Designing a nanobody against a YhbY family RNA-binding protein

The target is a YhbY family RNA-binding protein from Erysipelothrix.

Target sequence: MLSNADKKKLRSIAHEEKAIVQIGKNGITDTVLESFENALLAHNLVKINLLKSAPVTTDDVAQVLVDQFSVDVISNVGRVLIVYRYNKEGRIII

Starting nanobody, numbered sequentially along the chain: QVQLVESGGGSVQAGGSLRLSCAASGYTDRILGMAWFRQAPGKGDERVAVIYTKGGNTNYADSVKGRFTISQDNAKNTVYLQMNSLKPEDTALYYCASIATARGDESSVNWGQGTQVTVSS

Structure prediction before any mutation:
């Protein structure tokens, strides 16, 4: 559904935001998923930062988030993952 | 807690095949995916394959694409690594890992002990 132009715009918007969700040494915990869902509902564009201590990769996290929350992956570079879910009442509508 | 038991390692000649198994037991209902890693002498760990439980998506390291196949049997909580066209550089300790949602202070990744694969010329 998202065009390449839409993804470029989302990446630009996300670049200016601080990491909203961090994943550390315990990986994908219930607390992390709760924090992510809260962030997704509030922002509908969420940046996830994996600390060096994380035992999972951004690919692992992306797969879980796509499967559980039906998000689109906007960027997956290094230890930073950016995802988006359309919400007609969301903060970022494209 | 999840326990992982690998099997199927051994010695083969180059060009041969082996099939590794990794059986998961314990609290497996939180498992989101299973991966195979290898550690060759003098080298760091390399993740060679992963399979995700929902959807069955897979990913492979470039070094093994087209030769290795990861698969799962969810009824037995087991993943397999079919290794074909083996090369001496595939010689390594192969071990599996579970990727799960973790509770409390538990890690979302659990590791097996490993099974040795040796490929001779």
């Amino acid at each position: 559904m998202l065009s390449n132009a839409d993804k470029k715009k989302l990446r630009s918007i996300a670049h200016e935001e601080k990491a909203i969700v961090q994943i550390g040494k315990n990986g994908i915990t219930d607390t992390v998923l709760e924090s992510f869902e809260n962030a997704l509902l509030a922002h509908n564009l969420v940046k996830i930062n994996l600390l060096k201590s994380a035992p999972v990769t951004t690919d692992d996290v992306a797969q879980v988030l796509v499967d559980q929350f039906s998000v689109d992956v906007i960027s997956n570079v290094g230890r930073v993952l950016i995802v988006y879910r359309y919400n007609k009442e969301g903060r970022i509508i494209i | 807690q999840v326990q992982l038991v690998e099997s199927g390692g051994g010695s083969v000649q180059a060009g041969g095949s082996l099939r590794l198994s990794c059986a998961a037991s314990g609290y497996t209902d939180r498992i989101l995916g299973m991966a195979w890693f290898r550690q060759a002498p003098g080298k760091g760990d390399e993740r060679v394959a992963v399979i995700y439980t929902k959807g069955g998506n897979t990913n492979y390291a470039d070094s093994v694409k087209g030769r290795f196949t990861i698969s799962q049997d969810n009824a037995k909580n087991t993943v397999y690594l079919q290794m074909n066209s083996l090369k001496p550089e595939d010689t390594a300790l192969y071990y599996c890992a579970s990727i799960a949602t973790a509770r409390g202070d538990e890690s979302s990744v659990n590791w097996g002990q490993g099974t040795q694969v040796t490929v001779s010329s």

All structures and binding outcomes here come from computation, and none has been measured.

Q: What does the replacement S107->N do in the binder's CDR3?

A: Predicted binding is reduced. S107 only grazes the target's K25, N26 and P55, and the variant cannot be placed reliably, so the contacts leave the loss unexplained. The starting design remains the current lead.

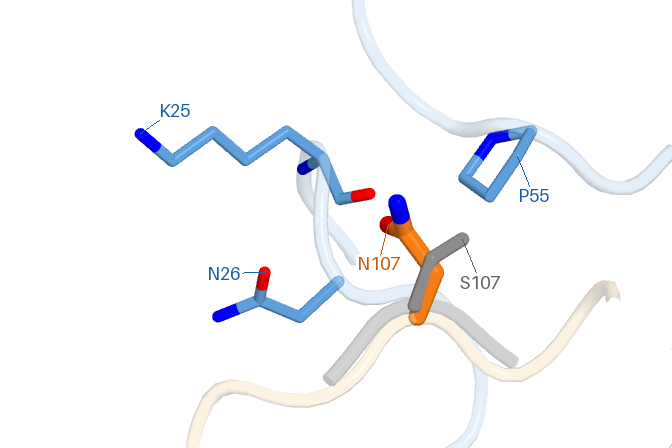
S107->N near the target's K25, N26 and P55, with the old side chain gray, the new one orange and target residues blue. Throughout, dashed lines are the polar contacts of just the one model drawn; only those that persist from model to model count as bonds in the text.

Q: How does Y52->Q fare in CDR2?

A: Predicted binding is much weaker. The binder's Y52 hydrogen-bonds to the target's D60 and rests against D60 and Q63 in a helix. The glutamine variant has no dependable pose. An amide can still donate a hydrogen bond, so the ring's shape and reach probably matter.

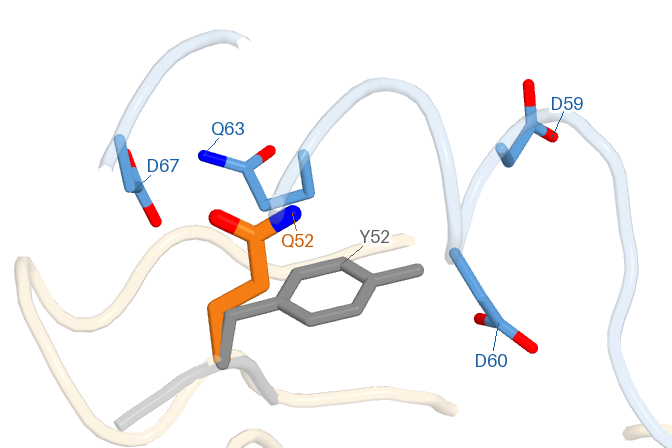
Y52->Q laid onto the earlier design's pose, with the target's D59, D60, Q63 and D67.

Q: And Y52->N?

A: This is expected to reduce affinity greatly, and the binding mode is again uncertain. Asparagine is shorter than glutamine and presumably cannot both cover the helix and reach the target's D60. Tyrosine stays.

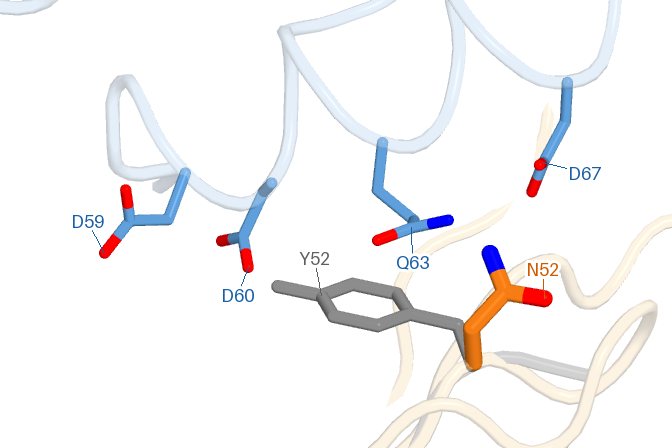
Y52->N laid onto the earlier design's pose, with the target's D59, D60, Q63 and D67.

Q: What comes of G33->A/A102->S, in CDR1 and CDR3?

A: Predicted binding is improved, and this becomes the current lead. Binder position 33 has no steady target contact before or after. Position 102 keeps its backbone hydrogen bond to the target's D30 but loses the one to I28.

Elsewhere, the binder's L32 now meets the target's I28, its I99 meets V56, and its T101 hydrogen-bonds to D30, while framework R47 loses its hydrogen bond to the target's T57. The loops may be settling more snugly, but neither replacement can be credited alone.

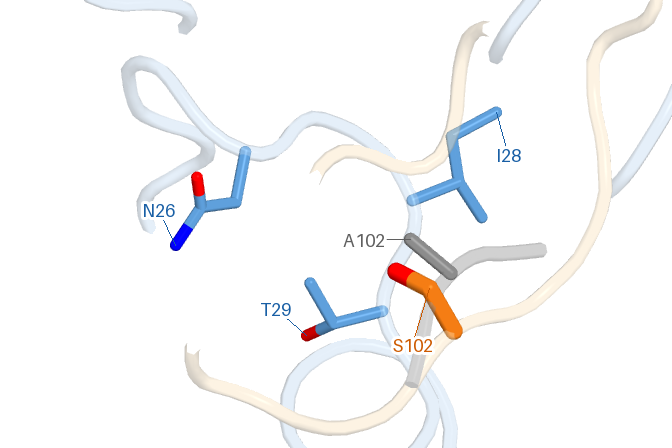
A102->S with the target's N26, I28 and T29.

Q: What about L32->W/G104->Y, in CDR1 and CDR3?

A: Predicted binding is sharply reduced, with no trustworthy pose, and the pair is dropped. In the current lead, L32 lies against the target's nonpolar I28 and V64, and the backbone of G104 hydrogen-bonds to the target's N26. Tryptophan may crowd the first site, or the loop may need glycine's flexibility at the second.

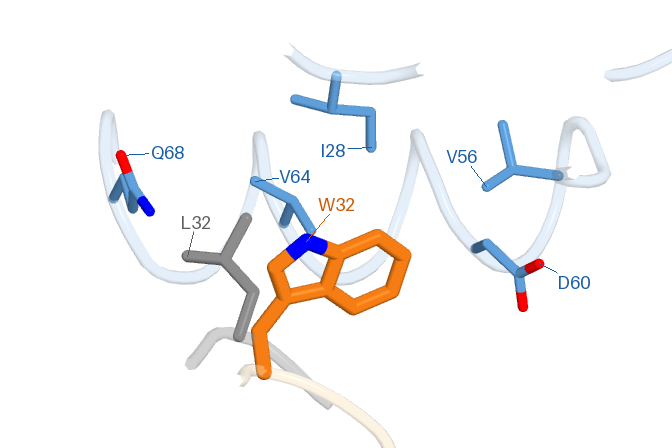
L32->W with the target's I28, V56, D60, V64 and Q68.

Q: How does CDR3 respond to I99->W/T101->I?

A: Predicted binding is weaker, so the current lead stands. The binder's I99 touches the target's V56 and D60, whereas W99 touches only V56. I101 trades threonine's hydrogen bond to the target's D30 for packing against D30 and L33. The binder's S108 also loses its packing on the target's G27 and I28 and its hydrogen bond to the I28 backbone, suggesting that the added bulk shifts the loop.

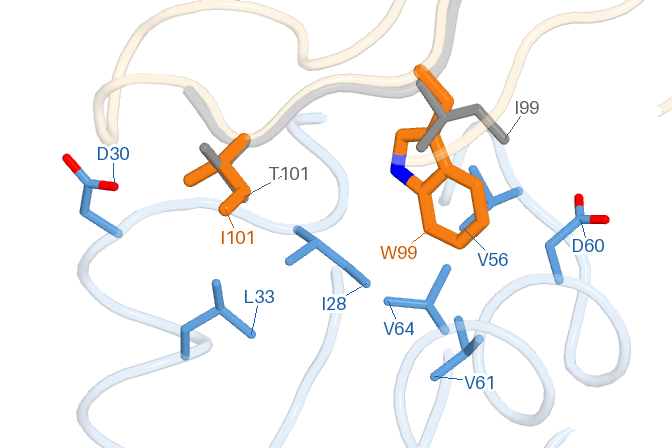
I99->W/T101->I with the target's I28, D30, L33, V56, D60, V61 and V64.

Q: What happens with T101->I/S102->P?

A: The pair is expected to reduce affinity considerably and is not kept. The binder's T101 and the backbone of S102 both hydrogen-bond to the target's D30, while the variant's placement is unresolved. Isoleucine has no hydroxyl, and proline lacks a backbone NH and constrains the loop, so both bonds may be at risk.

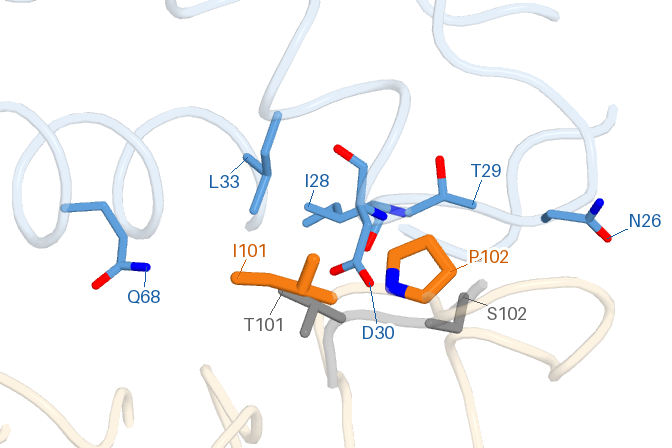
T101->I/S102->P laid onto the earlier design's pose, with the target's N26, I28, T29, D30, L33 and Q68.

Q: What is the effect of R30->N/S108->N, in CDR1 and CDR3?

A: Predicted binding is far weaker, with no reliable pose, and both are discarded. The binder's R30 forms a salt bridge with the target's D30, which neutral asparagine cannot do. Its S108 nestles against the target's G27 and I28 and hydrogen-bonds to the backbone of N26 and I28, where a larger side chain may not fit. Either could account for the loss.

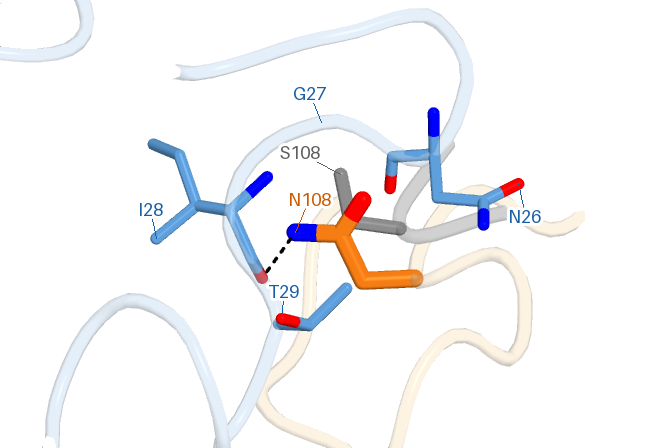
S108->N with the target's N26, G27, I28 and T29.

Q: Does A100->M/E106->Q in CDR3 make a difference?

A: Predicted binding is reduced, and the current lead is retained. The binder's A100 only brushes the target's I28, as its E106 does N26 and T29. The variant cannot be positioned with confidence, and such marginal contacts do not explain why.

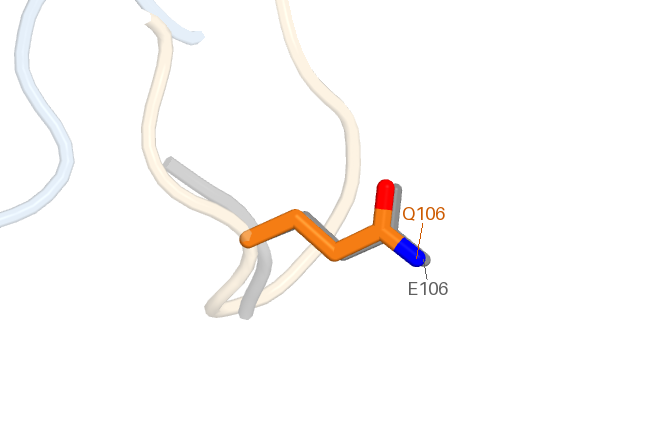
E106->Q, with no target residue close enough to be drawn.

Q: What does N57->T do in CDR2?

A: Predicted binding is much stronger, making this the current lead. Both asparagine and threonine lie against the target's Q63, so the contacts do not explain the gain. Threonine's branched side chain favors extended backbones and might steady this part of CDR2.

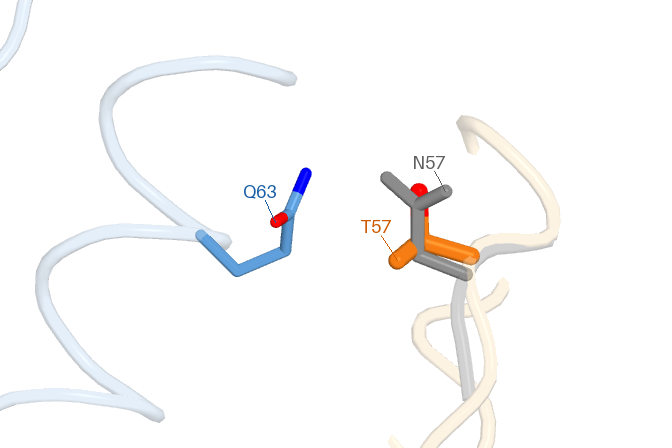
N57->T with the target's Q63.

Q: How does Y52->E/T101->G turn out?

A: Predicted binding is greatly reduced, the pose is uncertain, and neither replacement stays. Glutamate would put a negative charge where the binder's Y52 bonds to the target's acidic D60. Glycine removes the side chain with which T101 hydrogen-bonds to the target's D30 and touches L33. Both plausibly contribute.

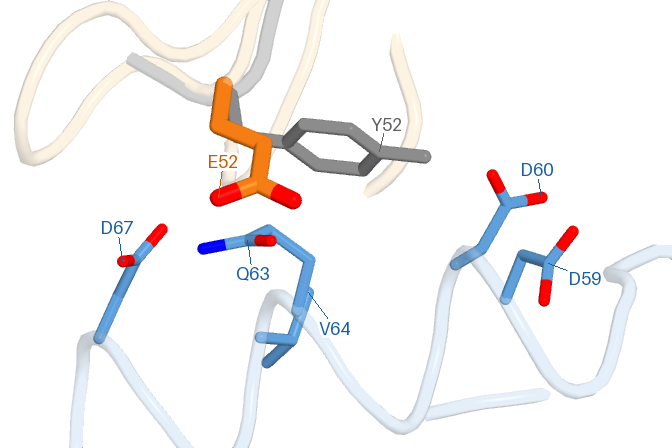
Y52->E laid onto the earlier design's pose, with the target's D59, D60, Q63, V64 and D67.

Q: And Y52->W/R103->Q, in CDR2 and CDR3?

A: A large reduction in affinity is expected, with no credible pose, so the current lead holds. The binder's R103 hardly reaches the target's D30, though its charge could help from a distance. Tryptophan is aromatic but bulkier than tyrosine and lacks its hydroxyl. Taken together, the variants at position 52 suggest that the site by the target's D60 and Q63 suits tyrosine's particular shape and hydrogen bond.

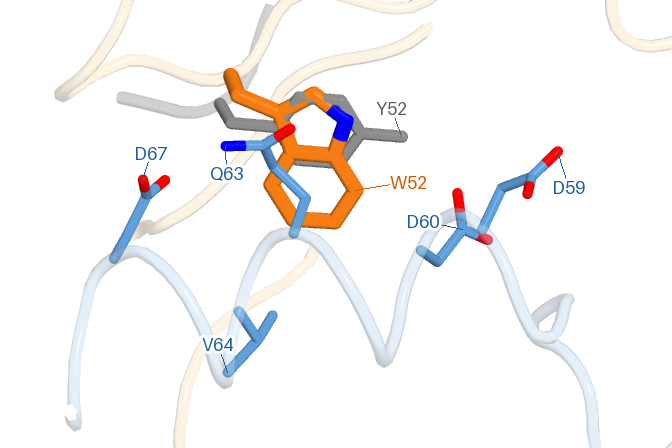
Y52->W with the target's D59, D60, Q63, V64 and D67.

Q: What follows from D105->E/S107->N in CDR3?

A: Predicted binding is much weaker, and the pair is set aside. Position 105 goes from skimming the target's N26 to making a backbone hydrogen bond with it, while N107 stays peripheral, near K25 and N26. However, the binder's T101 loses its packing on the target's L33, and its S108 no longer packs against G27 and I28. Those losses seem to outweigh the new bond.

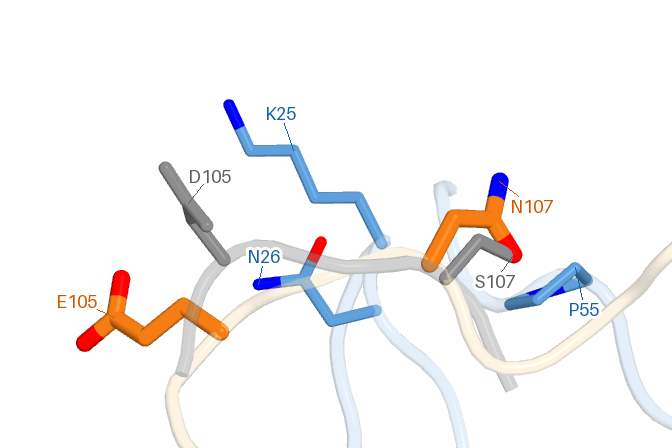
D105->E/S107->N with the target's K25, N26 and P55.

Q: What does T101->I/S102->A bring?

A: It is expected to enhance affinity and becomes the current lead. I101 gives up the hydrogen bond to the target's D30 but packs against T29, D30 and L33. A102, the starting residue restored, makes backbone hydrogen bonds with both I28 and D30 of the target and touches T29.

Broader nonpolar contact and closer backbone pairing probably repay the lost bond, though the two replacements are not separated. The earlier losses with I101 may therefore owe more to its partners, W99 and P102.

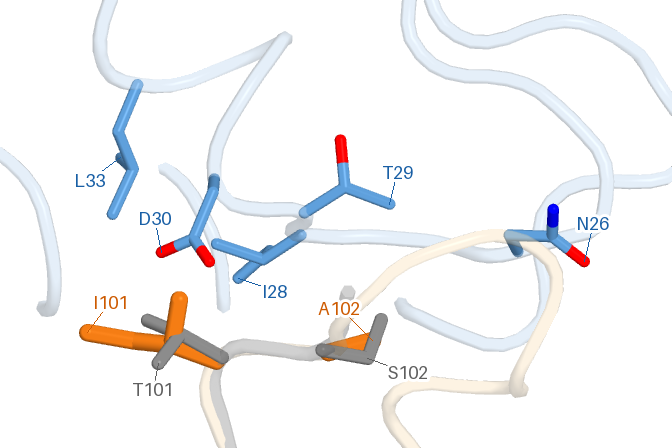
T101->I/S102->A with the target's N26, I28, T29, D30 and L33.

Q: How does G55->R/A102->I fare, in CDR2 and CDR3?

A: Predicted binding is strongly reduced, so neither is carried forward. The binder's G55 scarcely meets the target's D67, whereas R55 lies against it and forms a salt bridge. I102 still touches the target's T29 but loses the backbone hydrogen bonds to I28 and D30. A bulky branch may hold the backbones apart, although losing glycine at 55 could also be costly.

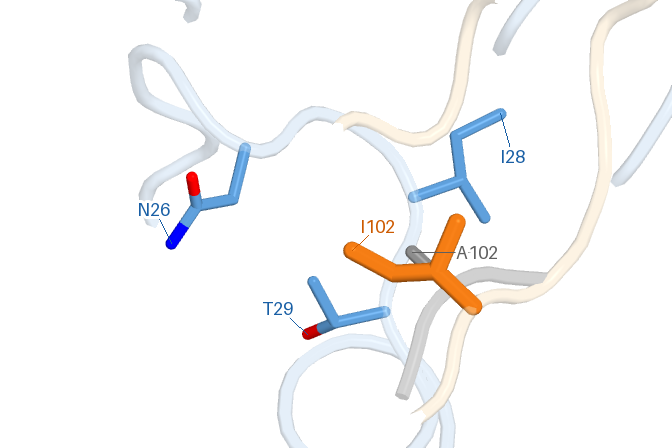
A102->I with the target's N26, I28 and T29.

Q: What about S107->N/V109->L in CDR3?

A: Predicted binding is essentially unchanged, and the current lead stays. Unlike serine, N107 hydrogen-bonds to the backbone of the target's K25 and rests on P55. L109 contacts the target's P55 just as valine does. The added contacts bring no net gain here, and the earlier losses with N107 suggest that its effect depends on the surrounding sequence.

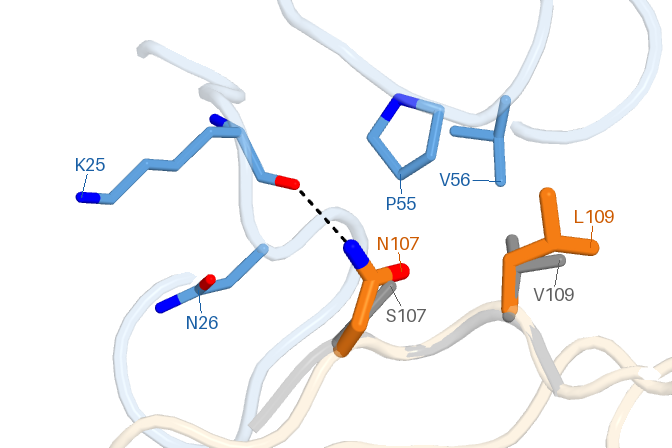
S107->N/V109->L with the target's K25, N26, P55 and V56.

Q: What is the result of L32->N/V109->L, in CDR1 and CDR3?

A: Predicted binding is weaker, and the pair is not adopted. The binder's L32 spans the target's I28, V64 and Q68, but N32 reaches only V64. L109 still meets the target's P55. The binder's I101 gains contact with the target's V64, while its T57 loses Q63 and its I99 loses V56 and D60. Since L109 was part of a neutral pair, polar asparagine on a largely nonpolar patch is the likelier cause.

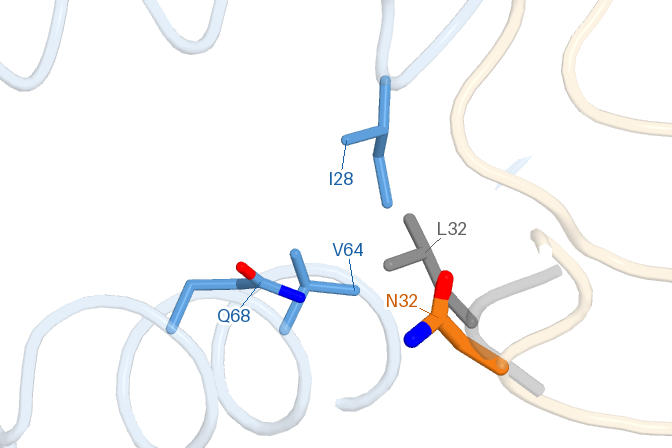
L32->N with the target's I28, V64 and Q68.

The best design overall is the start with G33->A/N57->T/T101->I. Its predicted binding is much stronger than the starting nanobody's, and its interface is modelled with confidence.

Final sequence: QVQLVESGGGSVQAGGSLRLSCAASGYTDRILAMAWFRQAPGKGDERVAVIYTKGGTTNYADSVKGRFTISQDNAKNTVYLQMNSLKPEDTALYYCASIAIARGDESSVNWGQGTQVTVSS

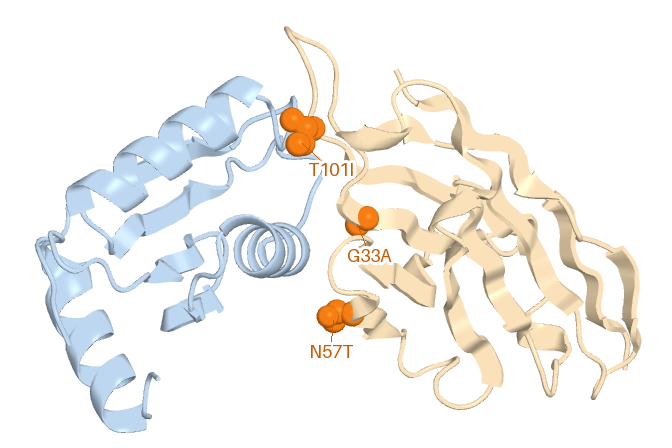
The whole final complex, with the target pale blue, the binder pale orange and side chains that differ from the start as orange spheres.

Against the target's helix from D60 to Q68, the predictions favor tyrosine at binder position 52 and threonine at 57, with the binder's R47 pairing with D60 and its K54 lying against D67. They also favor keeping the binder's R30 opposite the target's D30.

Medium-sized nonpolar side chains suit the neighboring surface: the binder's L32 on the target's I28, V64 and Q68, I99 on V56 and D60, I101 on T29, D30 and L33, and V109 on P55. Small residues, the binder's A102 and S108, appear to let CDR3 hydrogen-bond to the target's backbone from N26 to D30.

The predictions argue against replacing the binder's Y52. With less certainty, because these replacements came in pairs, they also disfavor tryptophan at 32 or 99, asparagine at 30, 32 or 108, and proline or isoleucine at 102. A new salt bridge or hydrogen bond at the edge is not expected to help if the central packing or backbone pairing is lost.